Biochemist: The target is the ATP-dependent Clp protease adapter protein ClpS from Turicimonas muris.

Target sequence: MSCSQTGSSTRVKPKVKPYKRPNRWSVILHNDDVTTMEFVVMLLKEVFGKSTEDAMTIMLKVHEEGRGVAGIYSKDLAETKMMKSREMARAEGYPLKITIEENE

Starting binder: MRRDRYFLMFKMLRRVFRKFLRRYKELAKKPLSRKELRLLLSQARFFRRMLMQMASNPNSGVSKEEIEEMLEEVEEVIEEIKKMQ

A model of the two together, with the target as the first chain:
């Protein structure tokens, strides 16, 4: 019988490296008195890929709480979406403030 | 949309709508600029659209009577704004 697991020879265990999460940046929409609710819903659908119901929920949070999370992404993607959102808002003459913040 | 998320959205909508009504009533105590009227009308029409969409959904946990009351309120606001234009 040659199948033995009690040998004293050197054994290399596979190591599992800590897994890093790539989506750690929130894109934040901030409330103002000029930007319309319809524009915010459209923005959330077009830039952030939200369903109509989810876009409405986020828009309502922005109005109720002063700010709302449009989505969570890697840093580069969050910056891209923030810049696109700002570009679209300014093209319509809206002062919508969009920021990003690291979650951890 | 799941039933519990729909109900949470309705509760937020109700709070934001009541805040809008209070703000509208305060603003309407004085003459409103054309820009102000346009913004208020846009907001009121958006609330109406949201409420009509919810009224057509037989989702549990959302009061049909309360939605209809809110619809009556927003229609009154829309008609008032139209008269000011």
């Amino acid at each position: 019988m040659s199948c033995s697991q009690t040998g004293s020879s050197t054994r290399v265990k596979p190591k599992v490296k800590p897994y890093k999460r790539p989506n750690r940046w929130s894109v934040i929409l901030h409330n103002d008195d000029v930007t319309t609710m319809e524009f915010v819903v459209m923005l959330l659908k077009e830039v952030f890929g939200k369903s109509t119901e989810d876009a409405m929920t986020i828009m309502l949070k922005v109005h109720e709480e002063g700010r709302g999370v449009a989505g969570i992404y890697s840093k580069d993607l969050a910056e891209t979406k923030m810049m696109k959102s700002r570009e679209m808002a300014r093209a319509e003459g809206y002062p919508l403030k969009i920021t990003i913040e690291e979650n951890e | 949309m799941r039933r519990d998320r729909y109900f949470l959205m309705f509760k937020m909508l109700r709070r934001v709508f009541r805040k809008f009504l209070r703000r509208y009533k305060e603003l309407a105590k004085k003459p409103l600029s054309r820009k102000e009227l346009r913004l208020l009308l846009s907001q009121a029409r958006f609330f109406r659209r949201m409420l009509m969409q919810m009224a057509s959904n037989p989702n549990s946990g959302v009061s049909k009577e309360e939605i209809e009351e809110m619809l009556e309120e927003v229609e009154e606001v829309i008609e008032e704004i139209k008269k000011m234009q």

Structural biologist: All the structures and effects discussed here are computed predictions, and none has been measured experimentally.

Biochemist: The first step is V16A, in the binder's first helix. What happens?

Structural biologist: It is expected to reduce affinity. Val16 rests against the target's Leu60 and His63, whereas alanine only grazes Leu60 and Glu64. A methyl group is probably too short to cover that leucine. The starting design remains our reference.

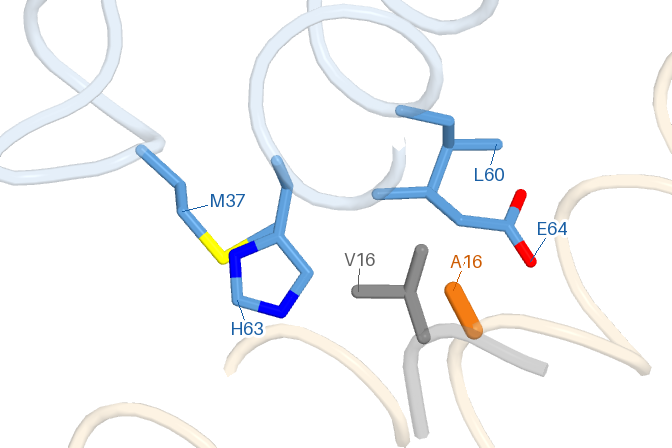
V16A is shown near target Met37, Leu60, His63 and Glu64, with the old side chain in gray, the new one in orange and target residues in blue. Only one of the repeated predictions is pictured each time, with dashes for its possible hydrogen bonds; the text follows the consensus of the predictions, so the two can differ.

Biochemist: What about Q53H, in the second helix?

Structural biologist: That substitution is predicted to strengthen binding. The glutamine hardly reaches the target's Thr52 and Met56. Histidine packs against both, and against target Glu53, to which it also hydrogen-bonds. A flat ring with polar nitrogens seems to suit this partly greasy, partly acidic spot, even though binder Phe46 loses touch with target Met59. This becomes the reference.

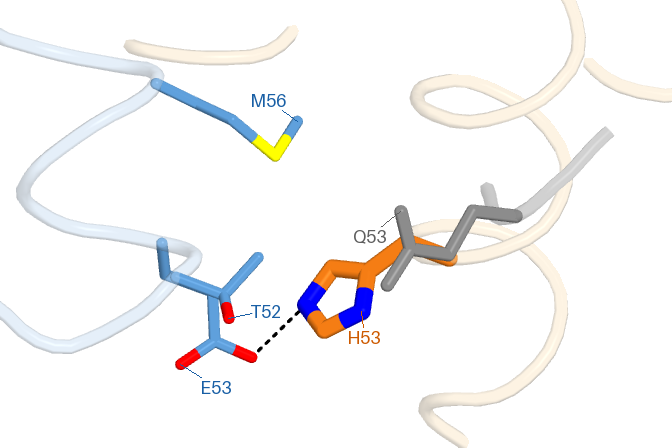
Q53H is shown with target Thr52, Glu53 and Met56.

Biochemist: Next comes Y6D+M12A+V16M, all in the first helix.

Structural biologist: Binding is predicted to weaken sharply, and no reliable complex emerges. In the reference, Tyr6 lies on the target's Glu53, Met12 on Thr57, Leu60 and Lys61, and Val16 on Leu60 and Glu64. Aspartate could repel Glu53 and alanine removes nonpolar surface, but I can't separate those effects from the longer side chain at 16.

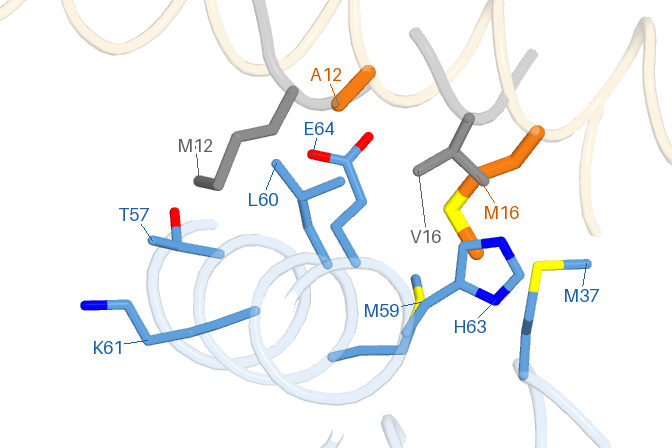
V16M and M12A are shown among target Met37, Thr57, Met59, Leu60, Lys61, His63 and Glu64.

Biochemist: And M9Y+V16T, on the same helix?

Structural biologist: The pair is expected to reduce affinity greatly. Met9 spans the target's Glu53, Met56 and Thr57, while tyrosine keeps only Thr57. Thr16 still meets Leu60, trades packing on Glu64 for His63, and hydrogen-bonds to Glu64. The ring may fit poorly at 9, or a hydroxyl may be unwelcome beside Leu60. We keep the reference.

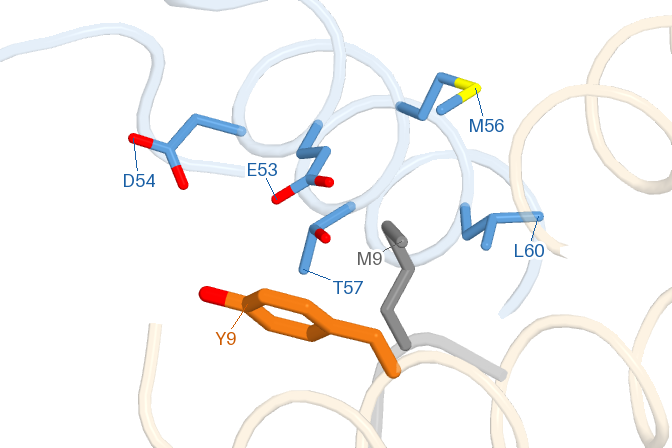
M9Y is shown beside target Glu53, Asp54, Met56, Thr57 and Leu60.

Biochemist: How does F46L+F47W+H53V fare in the second helix?

Structural biologist: A large drop in affinity is expected, with no dependable placement of the binder. In the reference, Phe46 covers the target's Met37, Glu38 and Val41, and Phe47 also leans on Met37. Shrinking one side chain while enlarging its neighbor may spoil that fit, and valine cannot make His53's hydrogen bond. Any of these could contribute.

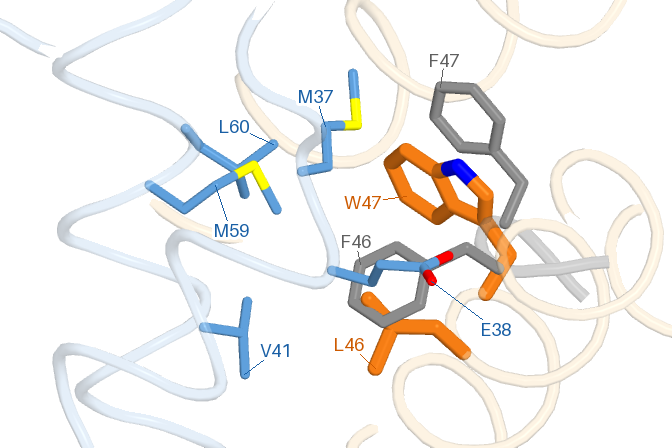
F46L and F47W are shown with target Met37, Glu38, Val41, Met59 and Leu60.

Biochemist: Take M12Y+H53A, one substitution in each helix.

Structural biologist: Together they are predicted to weaken binding. Tyr12 keeps methionine's contacts with the target's Thr57, Leu60 and Lys61 and adds a hydrogen bond to Glu65. Ala53, however, makes no lasting contact. Losing the histidine is the likelier cause, and a new salt bridge from binder Lys19 to target Glu64 doesn't rescue the design.

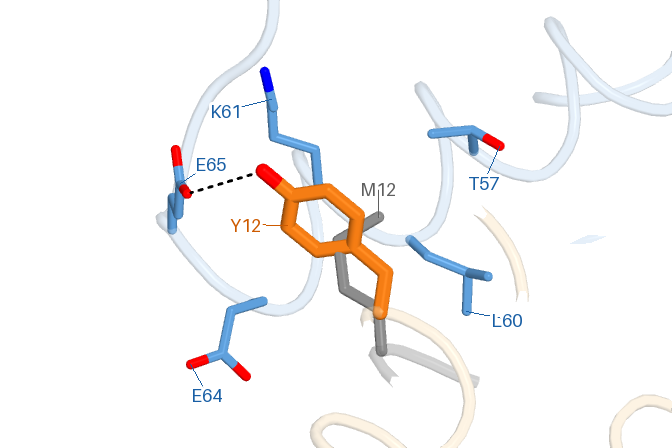
M12Y is shown near target Thr57, Leu60, Lys61, Glu64 and Glu65.

Biochemist: What do the predictions say for F46N+H53L?

Structural biologist: They point to much weaker binding, without a trustworthy bound structure. Asparagine is small and polar where Phe46 covers the target's Met37 and Val41. Leucine is nonpolar where His53 hydrogen-bonds to target Glu53. Both look like chemical mismatches, though their shares are unknown.

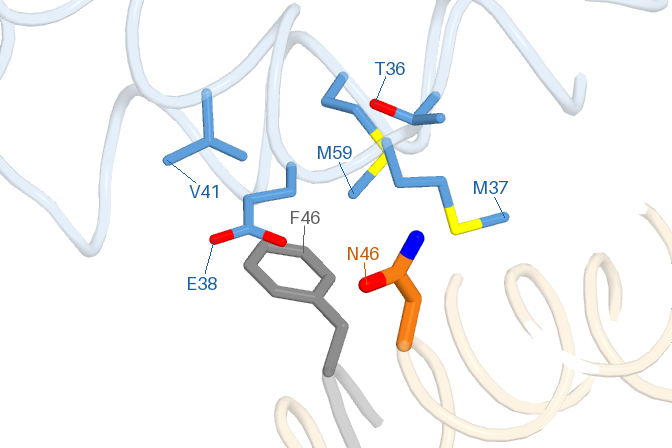
F46N is shown with target Thr36, Met37, Glu38, Val41 and Met59.

Biochemist: Now M9K+F46L+H53Y.

Structural biologist: This step is expected to reduce affinity severely, and again the binder has no convincing position. Lysine brings a charge to the site where Met9 touches the target's Met56, leucine offers Met37 and Val41 less surface than Phe46, and tyrosine may be too long to mimic His53. Those are inferences from the old contacts alone. The reference still carries only Q53H.

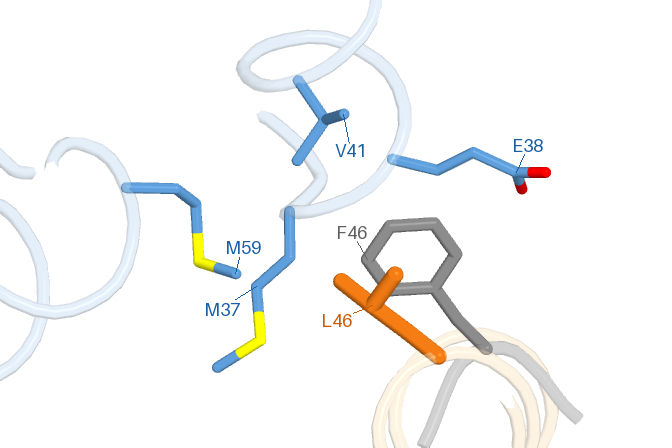
F46L is shown beside target Met37, Glu38, Val41 and Met59.

Biochemist: What follows from M12F+L13Q+F46Y?

Structural biologist: Far weaker binding is predicted. Phe12 retains the target's Thr57, Leu60 and Lys61, and Gln13 touches Leu60 as the leucine does. Tyr46 keeps Met37 and Val41 but leaves Glu38 for Met56, Met59 and Leu60, hydrogen-bonding to the Met56 backbone. Meanwhile binder Met9 loses Met56, and Phe47 moves from Met37 to Leu60. The extra hydroxyl may disturb the surrounding packing, but it isn't tested alone.

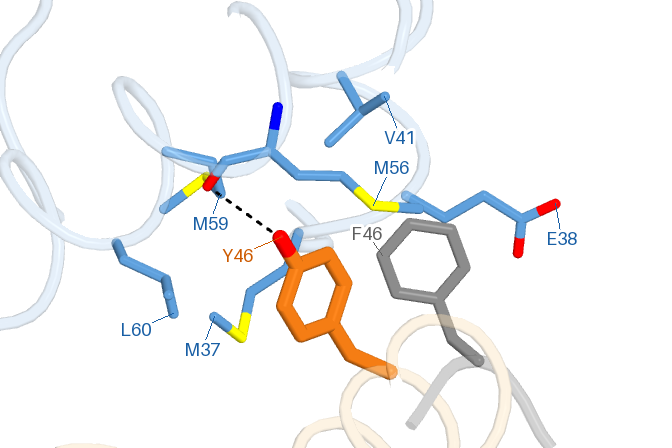
F46Y is shown among target Met37, Glu38, Val41, Met56, Met59 and Leu60.

Biochemist: And N57Q, in a loop of the binder?

Structural biologist: It is expected to reduce affinity. Asn57 just brushes the target's Glu53, and glutamine has no persistent contact. So small a difference doesn't really explain the result. Asn57 stays.

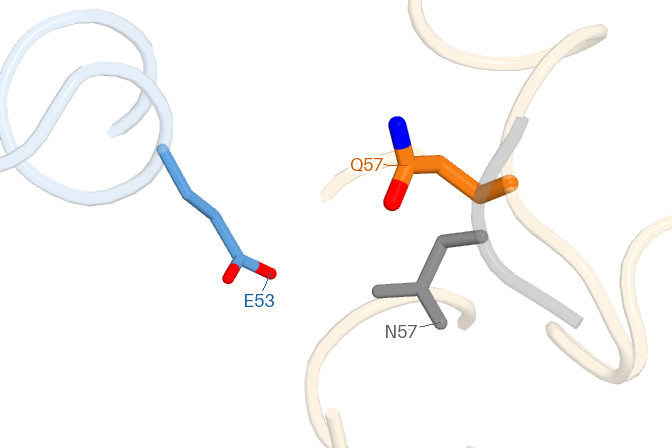
N57Q is shown near target Glu53.

Biochemist: Then there is M9L+Q43N, across both helices.

Structural biologist: This pair is predicted to strengthen binding substantially, and it becomes the reference. Leu9 keeps methionine's contacts with the target's Glu53, Met56 and Thr57. Gln43 scarcely meets Met37, but the shorter asparagine packs against it and hydrogen-bonds to its backbone. Binder Leu39 also settles onto the target's loop at Val34 and Thr36, and Phe46 regains Met59. Closer seating of the second helix is a plausible explanation, although the less flexible leucine at 9 could matter too.

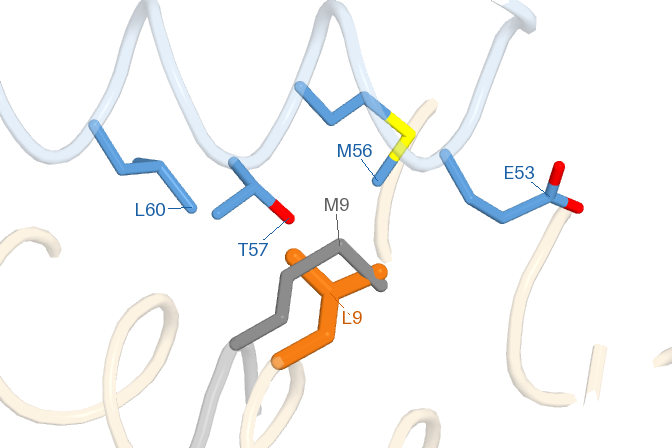
M9L is shown with target Glu53, Met56, Thr57 and Leu60.

Biochemist: What does F7I+L13I+M54I do?

Structural biologist: It is expected to enhance affinity, so all three are carried forward. Binder positions 7 and 54 have no stable target contact before or after, and Ile13 only skims Met56 and Leu60, where leucine packs on Leu60. Elsewhere, Lys19 gains a hydrogen bond to the target's His63 backbone, Met50 reaches Leu60 and His53 picks up Thr52, while Leu9 loses Thr57. The benefit may be indirect, through how the binder's helices sit together.

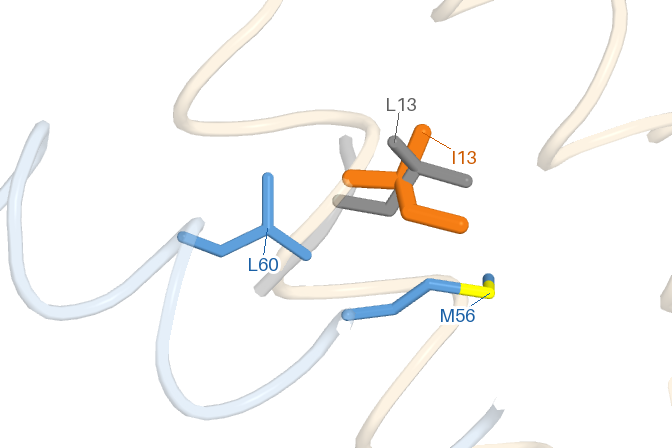
L13I is shown beside target Met56 and Leu60.

Biochemist: How about M1N+N43I, at the binder's N-terminus and in its second helix?

Structural biologist: Predicted binding weakens markedly, and the binder docks differently. Residue 1 stays clear of the target in both forms. Isoleucine cannot make Asn43's side-chain hydrogen bond to the Met37 backbone, and lies instead against target Glu38, Val41 and Met56. That suggests the asparagine helps fix the binder's orientation.

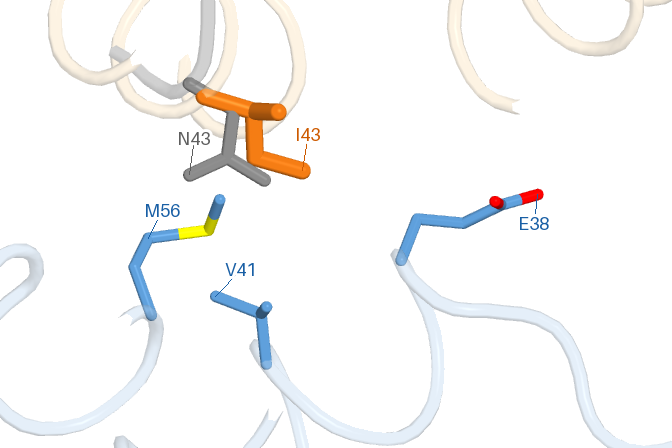
N43I is shown with target Glu38, Val41 and Met56, with the old binder superimposed on the new pose.

Biochemist: And M50F by itself, in the second helix?

Structural biologist: Affinity is expected to fall. Met50 lies across the target's Met56, Met59 and Leu60, but phenylalanine reaches only Met56. Binder His53 also loses its packing on Thr52, Glu53 and Met56, despite some gains in contact elsewhere. A flexible chain probably follows this surface better than a rigid ring, so methionine stays.

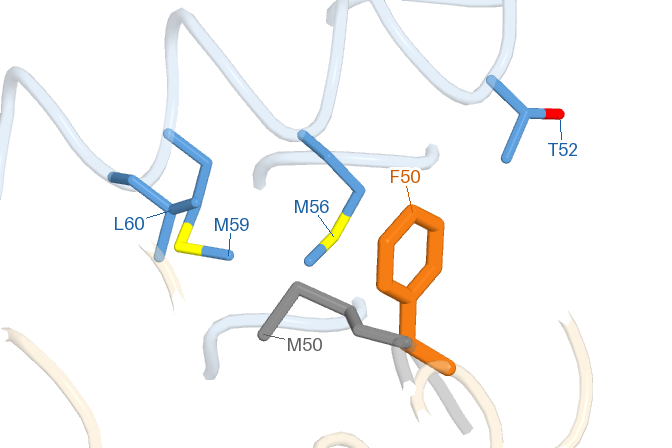
M50F is shown among target Thr52, Met56, Met59 and Leu60.

Biochemist: What is the outcome of R5K+R15S+N43Y?

Structural biologist: It is predicted to weaken binding considerably. Lys5 preserves the salt bridge to the target's Asp54. Ser15 replaces a salt bridge to Glu64 with a hydrogen bond, and binder Lys19 switches from the His63 backbone to Glu64. Tyr43 packs on Thr36, Met37 and His63, but bonds to the backbone of Thr35 instead of Met37. Either the bulk at 43 or the lost charge at 15 could be responsible, and the reference stands.

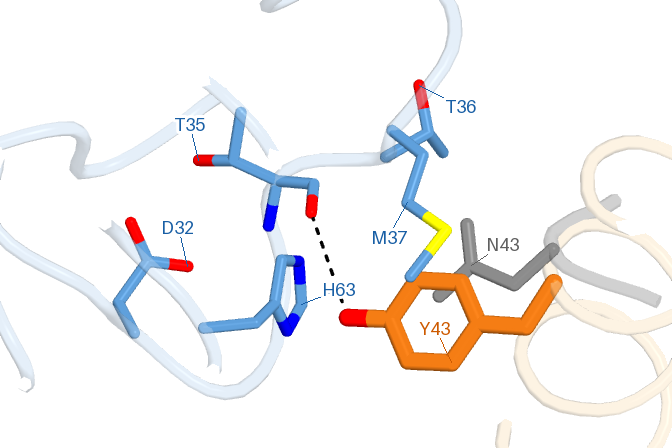
N43Y is shown with target Asp32, Thr35, Thr36, Met37 and His63.

Biochemist: And I13T+S42R+R49K?

Structural biologist: Predicted affinity is essentially unchanged. Thr13, like isoleucine, only grazes the target's Leu60. Ser42 hardly touches Thr36 and Glu38, whereas arginine forms a salt bridge to Glu38, and Lys49 keeps Arg49's bridge to that same residue. Binder Met50 loses Leu60. The added charge pair brings no net gain in this combination, so the reference is retained.

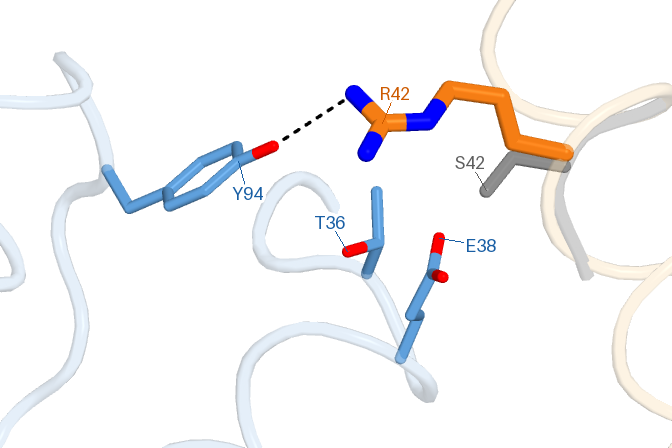
S42R is shown near target Thr36, Glu38 and Tyr94.

Biochemist: Which design comes out best overall?

Structural biologist: The one carrying F7I+M9L+L13I+Q43N+Q53H+M54I. It is predicted to bind much more strongly than the starting design, with a confidently modelled interface.

Final binder: MRRDRYILLFKMIRRVFRKFLRRYKELAKKPLSRKELRLLLSNARFFRRMLMHIASNPNSGVSKEEIEEMLEEVEEVIEEIKKMQ

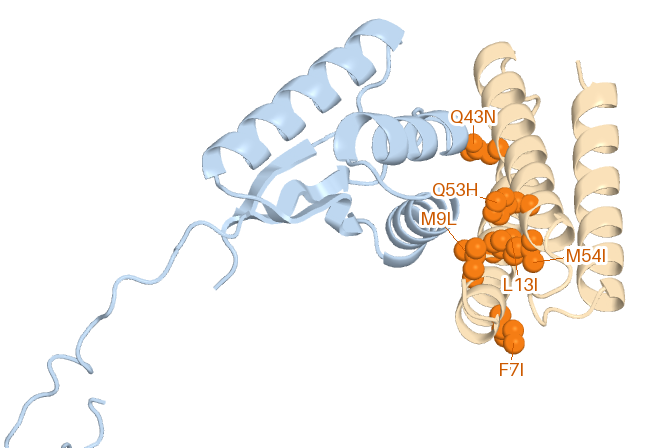
The whole final complex is shown with the target in pale blue, the binder in pale orange and the side chains that differ from the start as orange spheres.

Biochemist: So what does this target want from a binder?

Structural biologist: The predictions favor well-fitted nonpolar side chains over the target's Met37, Val41, Met56, Met59 and Leu60. The binder's first helix supplies Leu9, Met12 and Val16. Its second supplies Phe46, Phe47 and a flexible Met50, with Leu39 on the target's loop.

Around that core, they favor compact hydrogen-bonding residues: His53 against target Glu53 and, with less direct evidence, Asn43 against the Met37 backbone. Binder Tyr6 also bonds to Glu53, and Lys19 to the His63 backbone. Positive charges at binder positions 5, 15 and 49 meet the target's Asp54, Glu64 and Glu38, and lysine appears acceptable at 49.

They argue against alanine at 16, phenylalanine at 50 and glutamine at 57. Every step replacing Phe46, His53 or Asn43 also lowers predicted affinity, though always alongside other substitutions. Extra bulk or a new polar contact is unlikely to pay if it disturbs the packing already in place.